Target: a DUF2283 domain-containing protein from the Asgard group, with the sequence MNISYDRVADALYIKFSNENIAESDEISDGIILDYNKDGKIIGIEILNYSKRNIDLNKLIMLHEEEIVAEVAVCR

Starting nanobody, numbered sequentially along the chain: QVQLVESGGGLVQAGDSLRLACAASGITFSIYNMGWFRQAPGKEREYIARIGFNGKPTYYADSVKGRYTISRDNAKNTAYLQMNSLKPEDTANYYCAAATILYLPPDEEGYAYWGQGTQVTVSS

Nothing was tested at the bench, and all structures and binding effects here are model predictions.

## Design 1

Replacing N with Q at position 54 and L with F at position 102 gave a poorer predicted binder than the starting nanobody, which remained the baseline. In CDR2, N54 had hydrogen-bonded to the backbone of target I27. In CDR3, L102 had made a backbone hydrogen bond with target I41 and packed against I41, E65 and V68. The variant had no reliable pose, perhaps because a larger side chain crowded one of these sites.

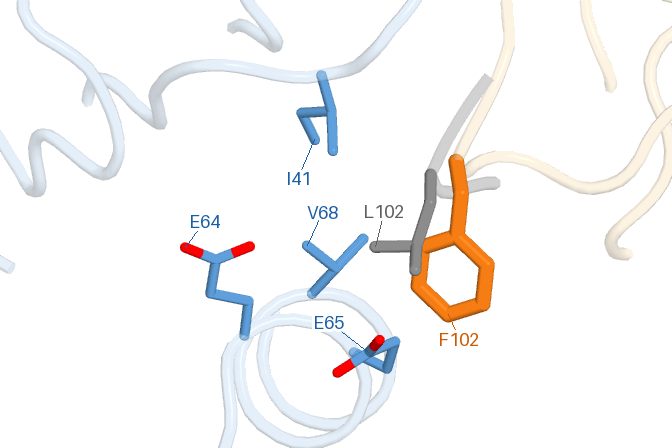
L to F at position 102 near target I41, E65 and V68, with the old side chain gray, the new one orange and target residues blue. In every panel, a dashed line is a polar contact in that particular model; some don't hold up in repeat predictions, and the text doesn't count them.

## Design 2

With R to I at position 50 and Y to S at position 103, the nanobody was expected to be a much weaker binder. R50 in CDR2 had formed a salt bridge with target E23, and Y103 in CDR3 had rested against target K40. Isoleucine has no charge and serine offers little surface, so either could explain why the model found no convincing pose.

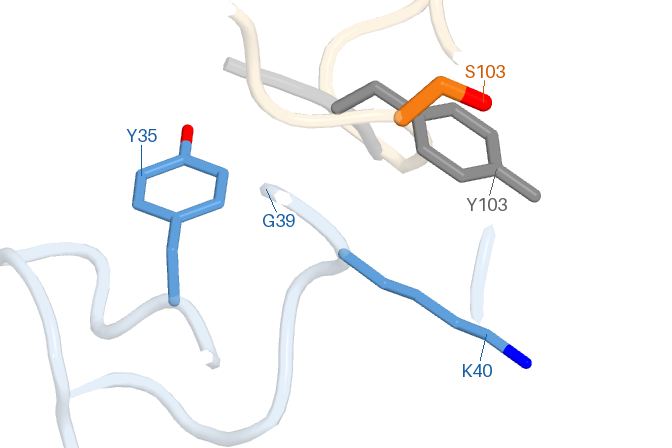
Y to S at position 103, overlaid on the baseline pose near target Y35, G39 and K40.

## Design 3

F to Y at position 53, T to A at position 58 and L to I at position 102 together came out far behind in the prediction. F53 in CDR2 had packed against target I27 and A72, while T58 only grazed target D25. A hydroxyl might have suited the nonpolar patch poorly, but without a dependable pose the three replacements could not be judged separately.

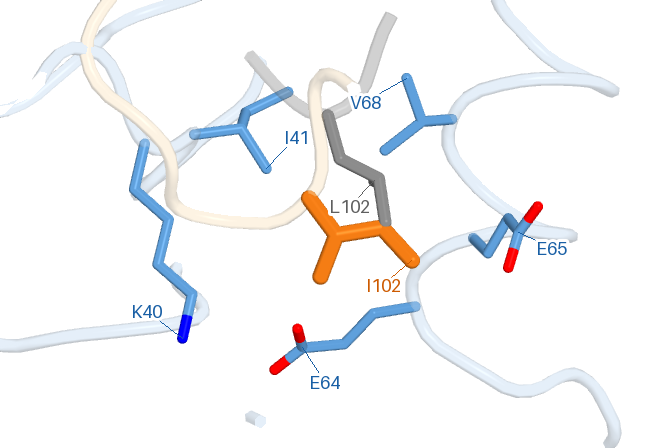
L to I at position 102, overlaid on the baseline pose near target I41, E65 and V68.

## Design 4

This design combined I to T at position 101, L to V at position 102 and L to G at position 104, and was a much poorer predicted binder. I101 had covered target V68 and A69, its backbone hydrogen-bonded to target Y35. L104 had lain against target E23 and Y35, sharing a backbone hydrogen bond with G39. All three replacements stripped nonpolar surface from CDR3, a plausible reason that no clear binding mode remained.

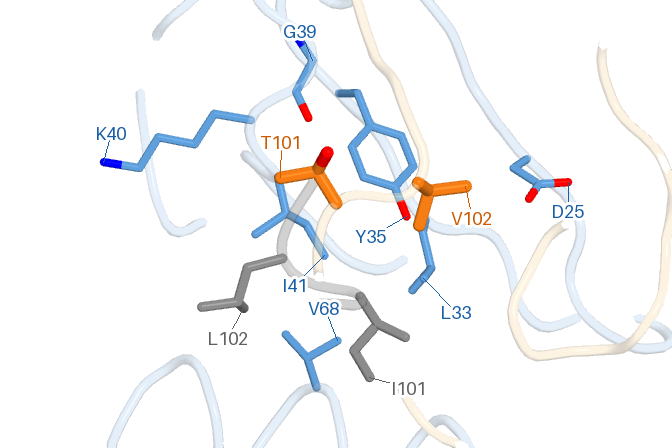
I to T at position 101 and L to V at position 102, overlaid on the baseline pose near target Y35, I41 and V68.

## Design 5

A much weaker binder was expected from N to S at position 33, Y to R at position 103 and P to H at position 106. N33 in CDR1 had only brushed target Y35, and P106 in CDR3 had packed against target D38. The new pose was uncertain. Arginine may have been repelled by target K40, and losing proline may have loosened the loop.

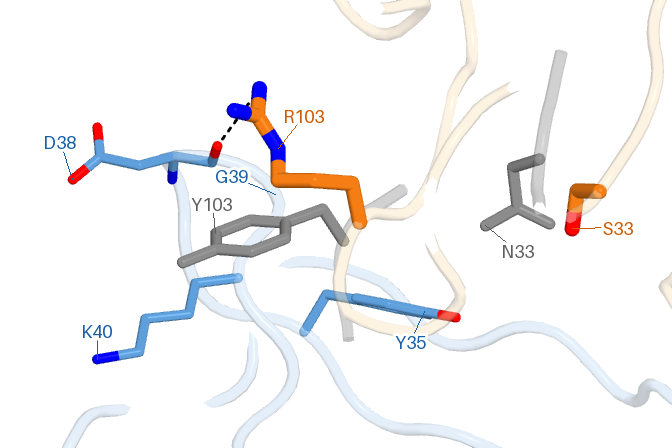
N to S at position 33 and Y to R at position 103, with target Y35, D38 and K40.

## Design 6

The replacements R to K at position 50, I to L at position 101 and L to P at position 104 left the design far behind in the prediction. It could not be placed reliably on the target. The first two largely preserved the chemistry. Proline, however, restricts the backbone and lacks an amide hydrogen, so it may have disrupted the pairing with target G39.

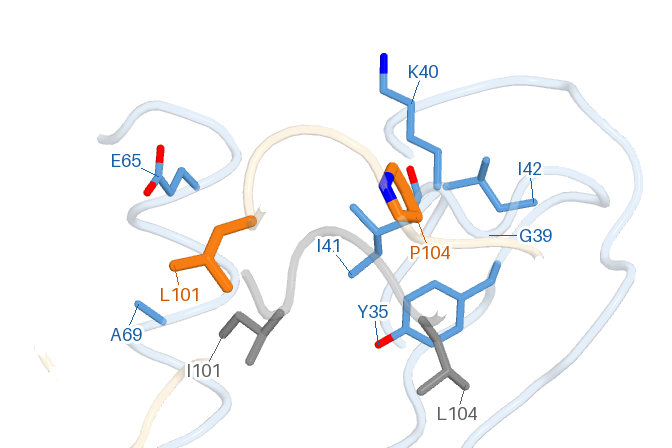
I to L at position 101 and L to P at position 104, overlaid on the baseline pose near target Y35, G39 and A69.

## Design 7

Combining T to R at position 100, I to T at position 101 and P to N at position 106 produced a much poorer predicted binder. T100 in CDR3 had been in marginal contact with target E65, but no trustworthy pose supported a salt bridge from the arginine. As in design 4, threonine at position 101 may have covered target V68 and A69 poorly.

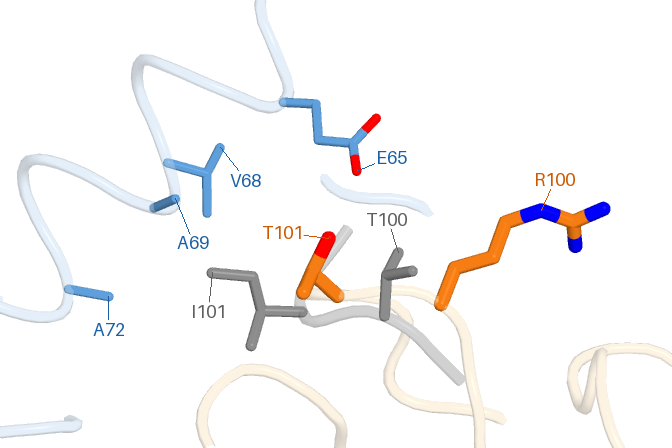
T to R at position 100 and I to T at position 101, overlaid on the baseline pose near target E65, V68 and A69.

## Design 8

On its own, L to I at position 102 came out ahead in the prediction and became the baseline. I102 kept the backbone hydrogen bond with target I41 and the packing against I41, E65 and V68, so the contacts did not explain the gain. Isoleucine's preference for an extended backbone may have helped. The result also cast suspicion on the two CDR2 replacements in design 3.

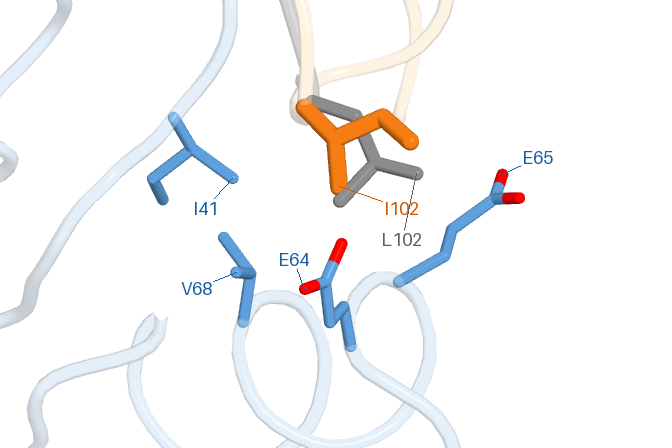
L to I at position 102, with target I41, E65 and V68.

## Design 9

Y to E at position 103, paired with P to R at position 106, was expected to make a much weaker binder than the new baseline. The replacements put opposite charges where the old residues had met target K40 and D38, yet no credible pose emerged. The shapes of the tyrosine and proline may have mattered more than charge pairing.

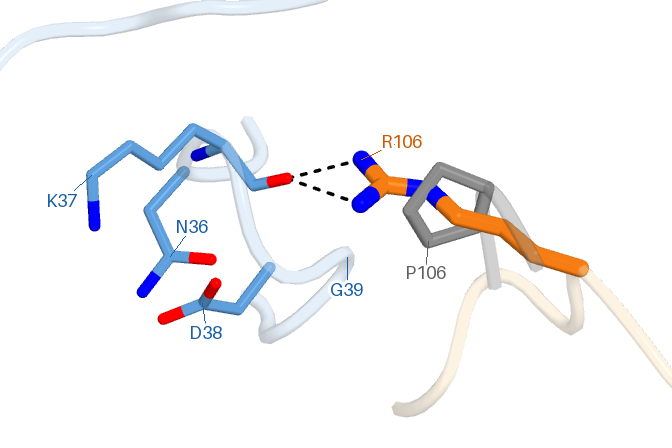
P to R at position 106, with target K37, D38 and G39.

## Design 10

The design with T to S at position 58 and P to R at position 106 also finished far behind in the prediction, its pose unresolved. T58 had only skimmed target E23 and D25, and serine is a mild substitute. The likelier cause was therefore the loss of proline beside target D38, shared with design 9.

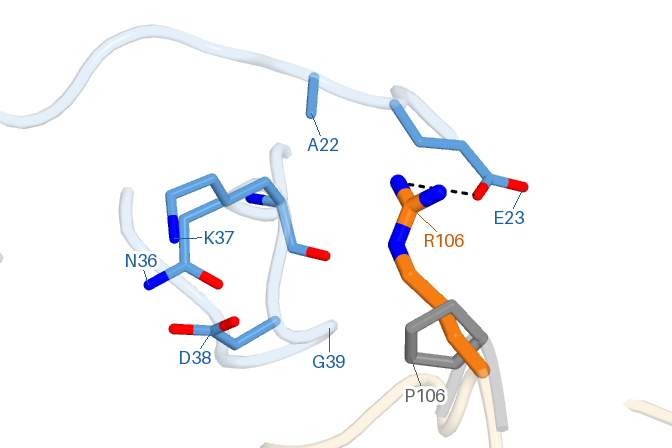
P to R at position 106, with target E23, K37 and D38.

## Design 11

A much poorer predicted binder resulted from F to R at position 53, I to L at position 102 and Y to I at position 103. No pose was well supported. Leucine at position 102 had been tolerated in the starting nanobody, which pointed to the other two replacements. One brought charge to the nonpolar target residues I27 and A72, and the other removed the ring beside target K40.

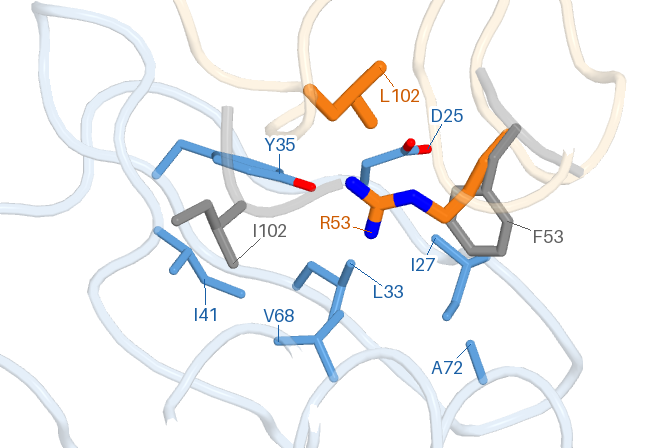
F to R at position 53 and I to L at position 102, overlaid on the baseline pose near target I27, I41 and A72.

## Design 12

I to V at position 102, L to G at position 104 and Y to W at position 111 gave what was expected to be a much weaker binder, with no reliable placement. Y111 in CDR3 had made no consistent target contact. The valine and glycine recurred from design 4, again suggesting that target I41, V68 and Y35 needed larger nonpolar partners.

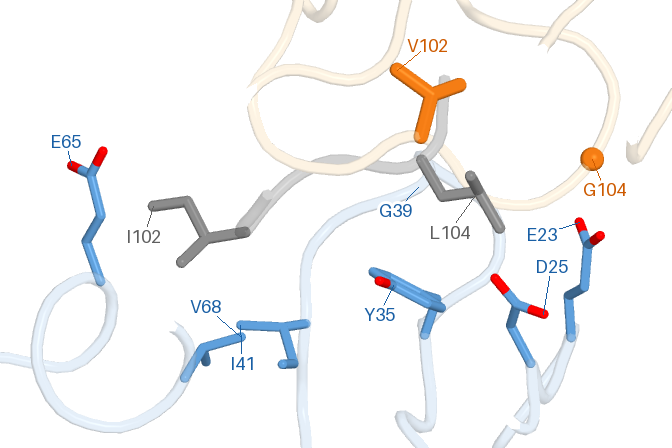
I to V at position 102 and L to G at position 104, overlaid on the baseline pose near target Y35, I41 and V68.

## Design 13

With N to S at position 54, K to R at position 56 and I to F at position 101, the nanobody was a better predicted binder, and all three replacements entered the baseline. S54 still packed against target I27 but lost the hydrogen bond. R56 in CDR2 kept the lysine's salt bridge with target D25.

F101 retained the backbone hydrogen bond to target Y35 and the packing on V68 and A69, a nonpolar helical surface that plausibly suited a broad ring. Elsewhere, binder I31 gained contact with target V73, and binder F53 traded target A72 for L33. No single replacement could be credited.

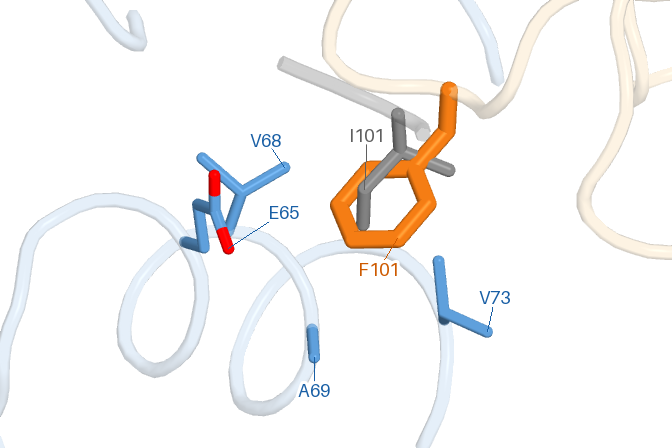
I to F at position 101, with target V68, A69 and V73.

## Design 14

Replacing Y with E at position 103 and L with M at position 104 put the design far behind in the prediction. E103 still packed against target K40 and added a salt bridge to it. M104 kept its contacts with target Y35 and G39 while shifting from E23 to D25. These contacts did not account for the large drop, although exposed salt bridges often contribute little because water competes for both charges.

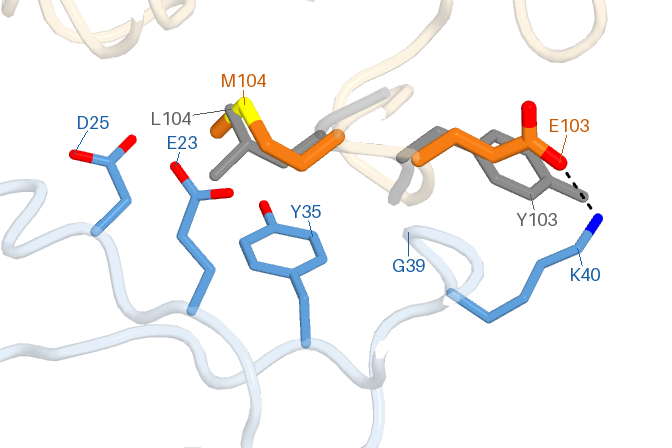
Y to E at position 103 and L to M at position 104, with target D25, Y35 and K40.

## Design 15

S to G at position 54 and T to D at position 100 were together expected to give a stronger binder, and both were carried forward. G54 only grazed target I27, where serine had packed, and neither residue at position 100 made steady target contact. Binder T58, however, now packed against target D25. Glycine may have let CDR2 settle differently, though an indirect effect of the aspartate was also possible.

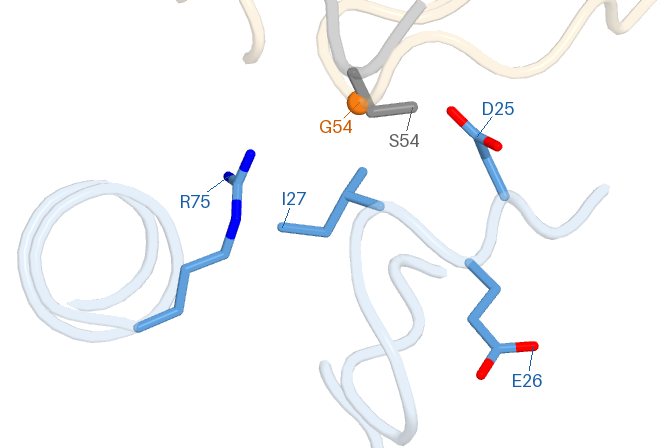
S to G at position 54, with target D25, E26 and I27.

## Design 16

The combination of R to Y at position 50, F to L at position 53 and F to R at position 101 was a much poorer predicted binder. It had no dependable pose. The replacements removed the charge paired with target E23, the ring against I27 and L33, and the ring then lying on E65 and V68. Any of these losses could have been responsible.

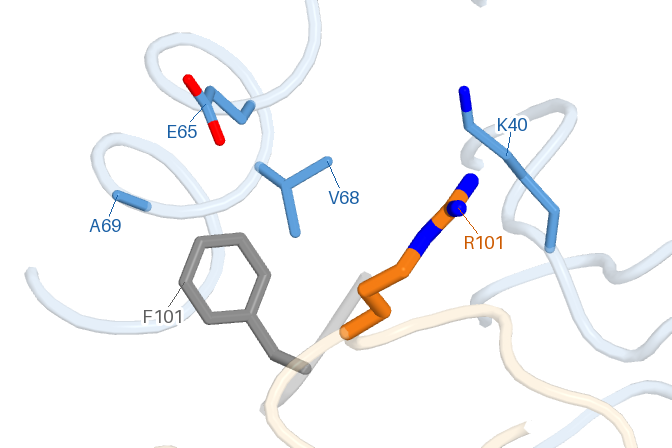
F to R at position 101, overlaid on the baseline pose near target E65, V68 and A69.

## Design 17

I to T at position 31, R to K at position 56 and I to L at position 102 came out ahead in the prediction and formed the next baseline. T31 in CDR1 packed against target V73, which isoleucine by then only brushed. K56 lightly touched target D25 and E26, whereas arginine had packed against E26.

L102 kept its contacts with target I41 and E65 and reached V68, which I102 no longer did, while binder F101 shifted from target E65 to A69. Closer nonpolar packing may explain the gain. Since isoleucine had been favored in design 8, the preference at position 102 either depended on its neighbors or was outweighed by the other replacements.

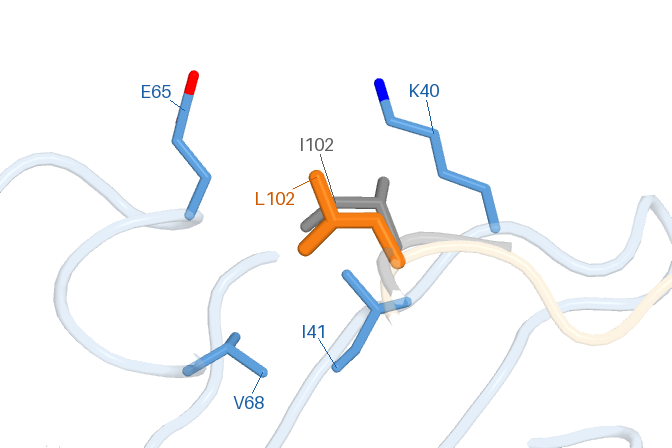
I to L at position 102, with target I41, E65 and V68.

## Design 18

After F to I at position 53 and P to E at position 106, the nanobody was expected to be a much weaker binder. I53 kept target I27 but lost L33, gaining packing and a backbone hydrogen bond with target R75. E106 only skimmed target K37, D38 and G39, and binder F101 lost contact with target V73. Reduced nonpolar packing and an acid near target D38 may have outweighed the new bond.

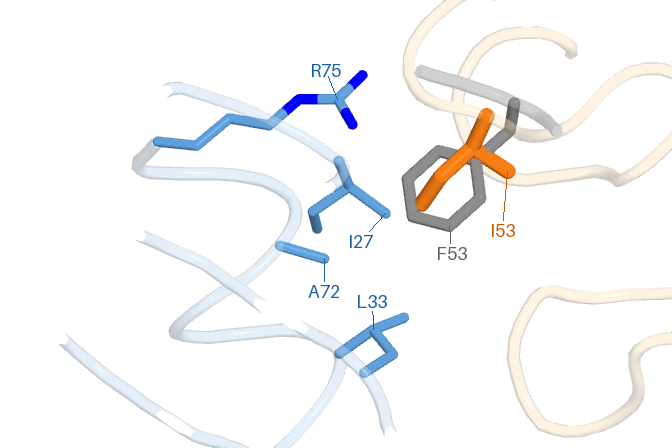
F to I at position 53, with target I27, L33 and R75.

## Design 19

G to A at position 52 with L to I at position 104 fell far behind in the prediction and yielded no convincing pose. G52 in CDR2 had just touched target D25, perhaps leaving no room for a methyl group. Alternatively, isoleucine's branch near the backbone may have disturbed the fit against target Y35 and G39.

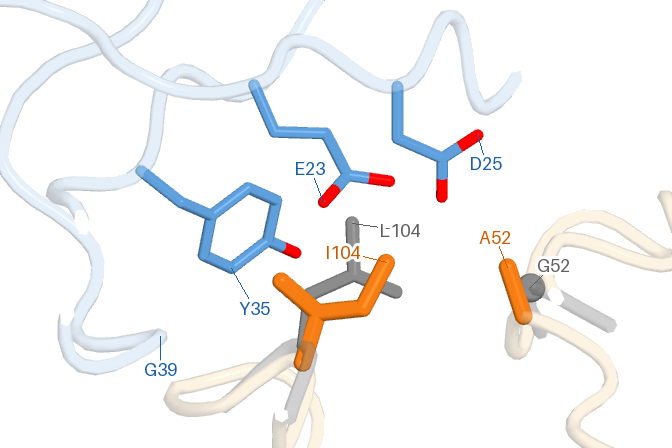
G to A at position 52 and L to I at position 104, overlaid on the baseline pose near target D25, Y35 and G39.

## The final design and what the predictions favored

Design 17 was the best overall, a much better predicted binder than the starting nanobody, with a confidently modelled interface. It carried T31, G54, D100 and F101, while positions 56 and 102 had returned to their original residues.

Final sequence: QVQLVESGGGLVQAGDSLRLACAASGITFSTYNMGWFRQAPGKEREYIARIGFGGKPTYYADSVKGRYTISRDNAKNTAYLQMNSLKPEDTANYYCAAADFLYLPPDEEGYAYWGQGTQVTVSS

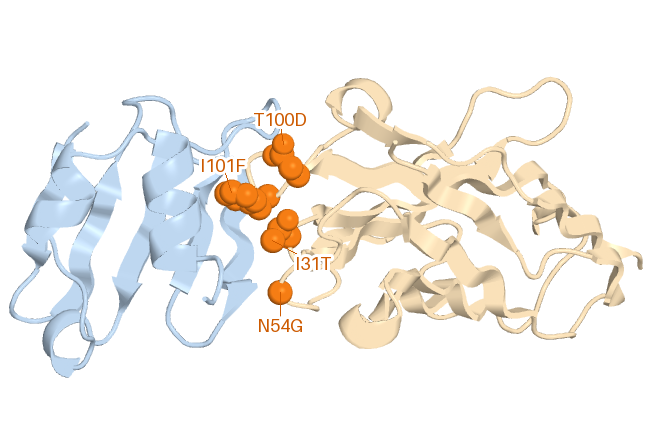
The final complex, with the target pale blue, the binder pale orange and side chains that differ from the start as orange spheres.

The predictions favored a nonpolar CDR3 stretch held by backbone hydrogen bonds from binder positions 101, 102 and 104 to target Y35, I41 and G39, respectively. Position 101 suited a large hydrophobic residue over target V68 and A69, and position 102 took leucine or isoleucine against I41. Binder Y103, L104 and P106 met target K40, Y35 and D38. Outside CDR3, the favored arrangement had binder R50 paired with target E23, F53 against I27 and L33, and threonines at positions 31 and 58 against V73 and D25. Small residues were accepted at position 54.

Every design that replaced binder R50, F53, Y103, L104 or P106 was a much poorer predicted binder, although none of these positions was changed alone. With that caveat, the predictions argued against shrinking the hydrophobic CDR3 residues, putting polar groups on the target's nonpolar patches, or giving up ring packing and proline rigidity for a possible salt bridge.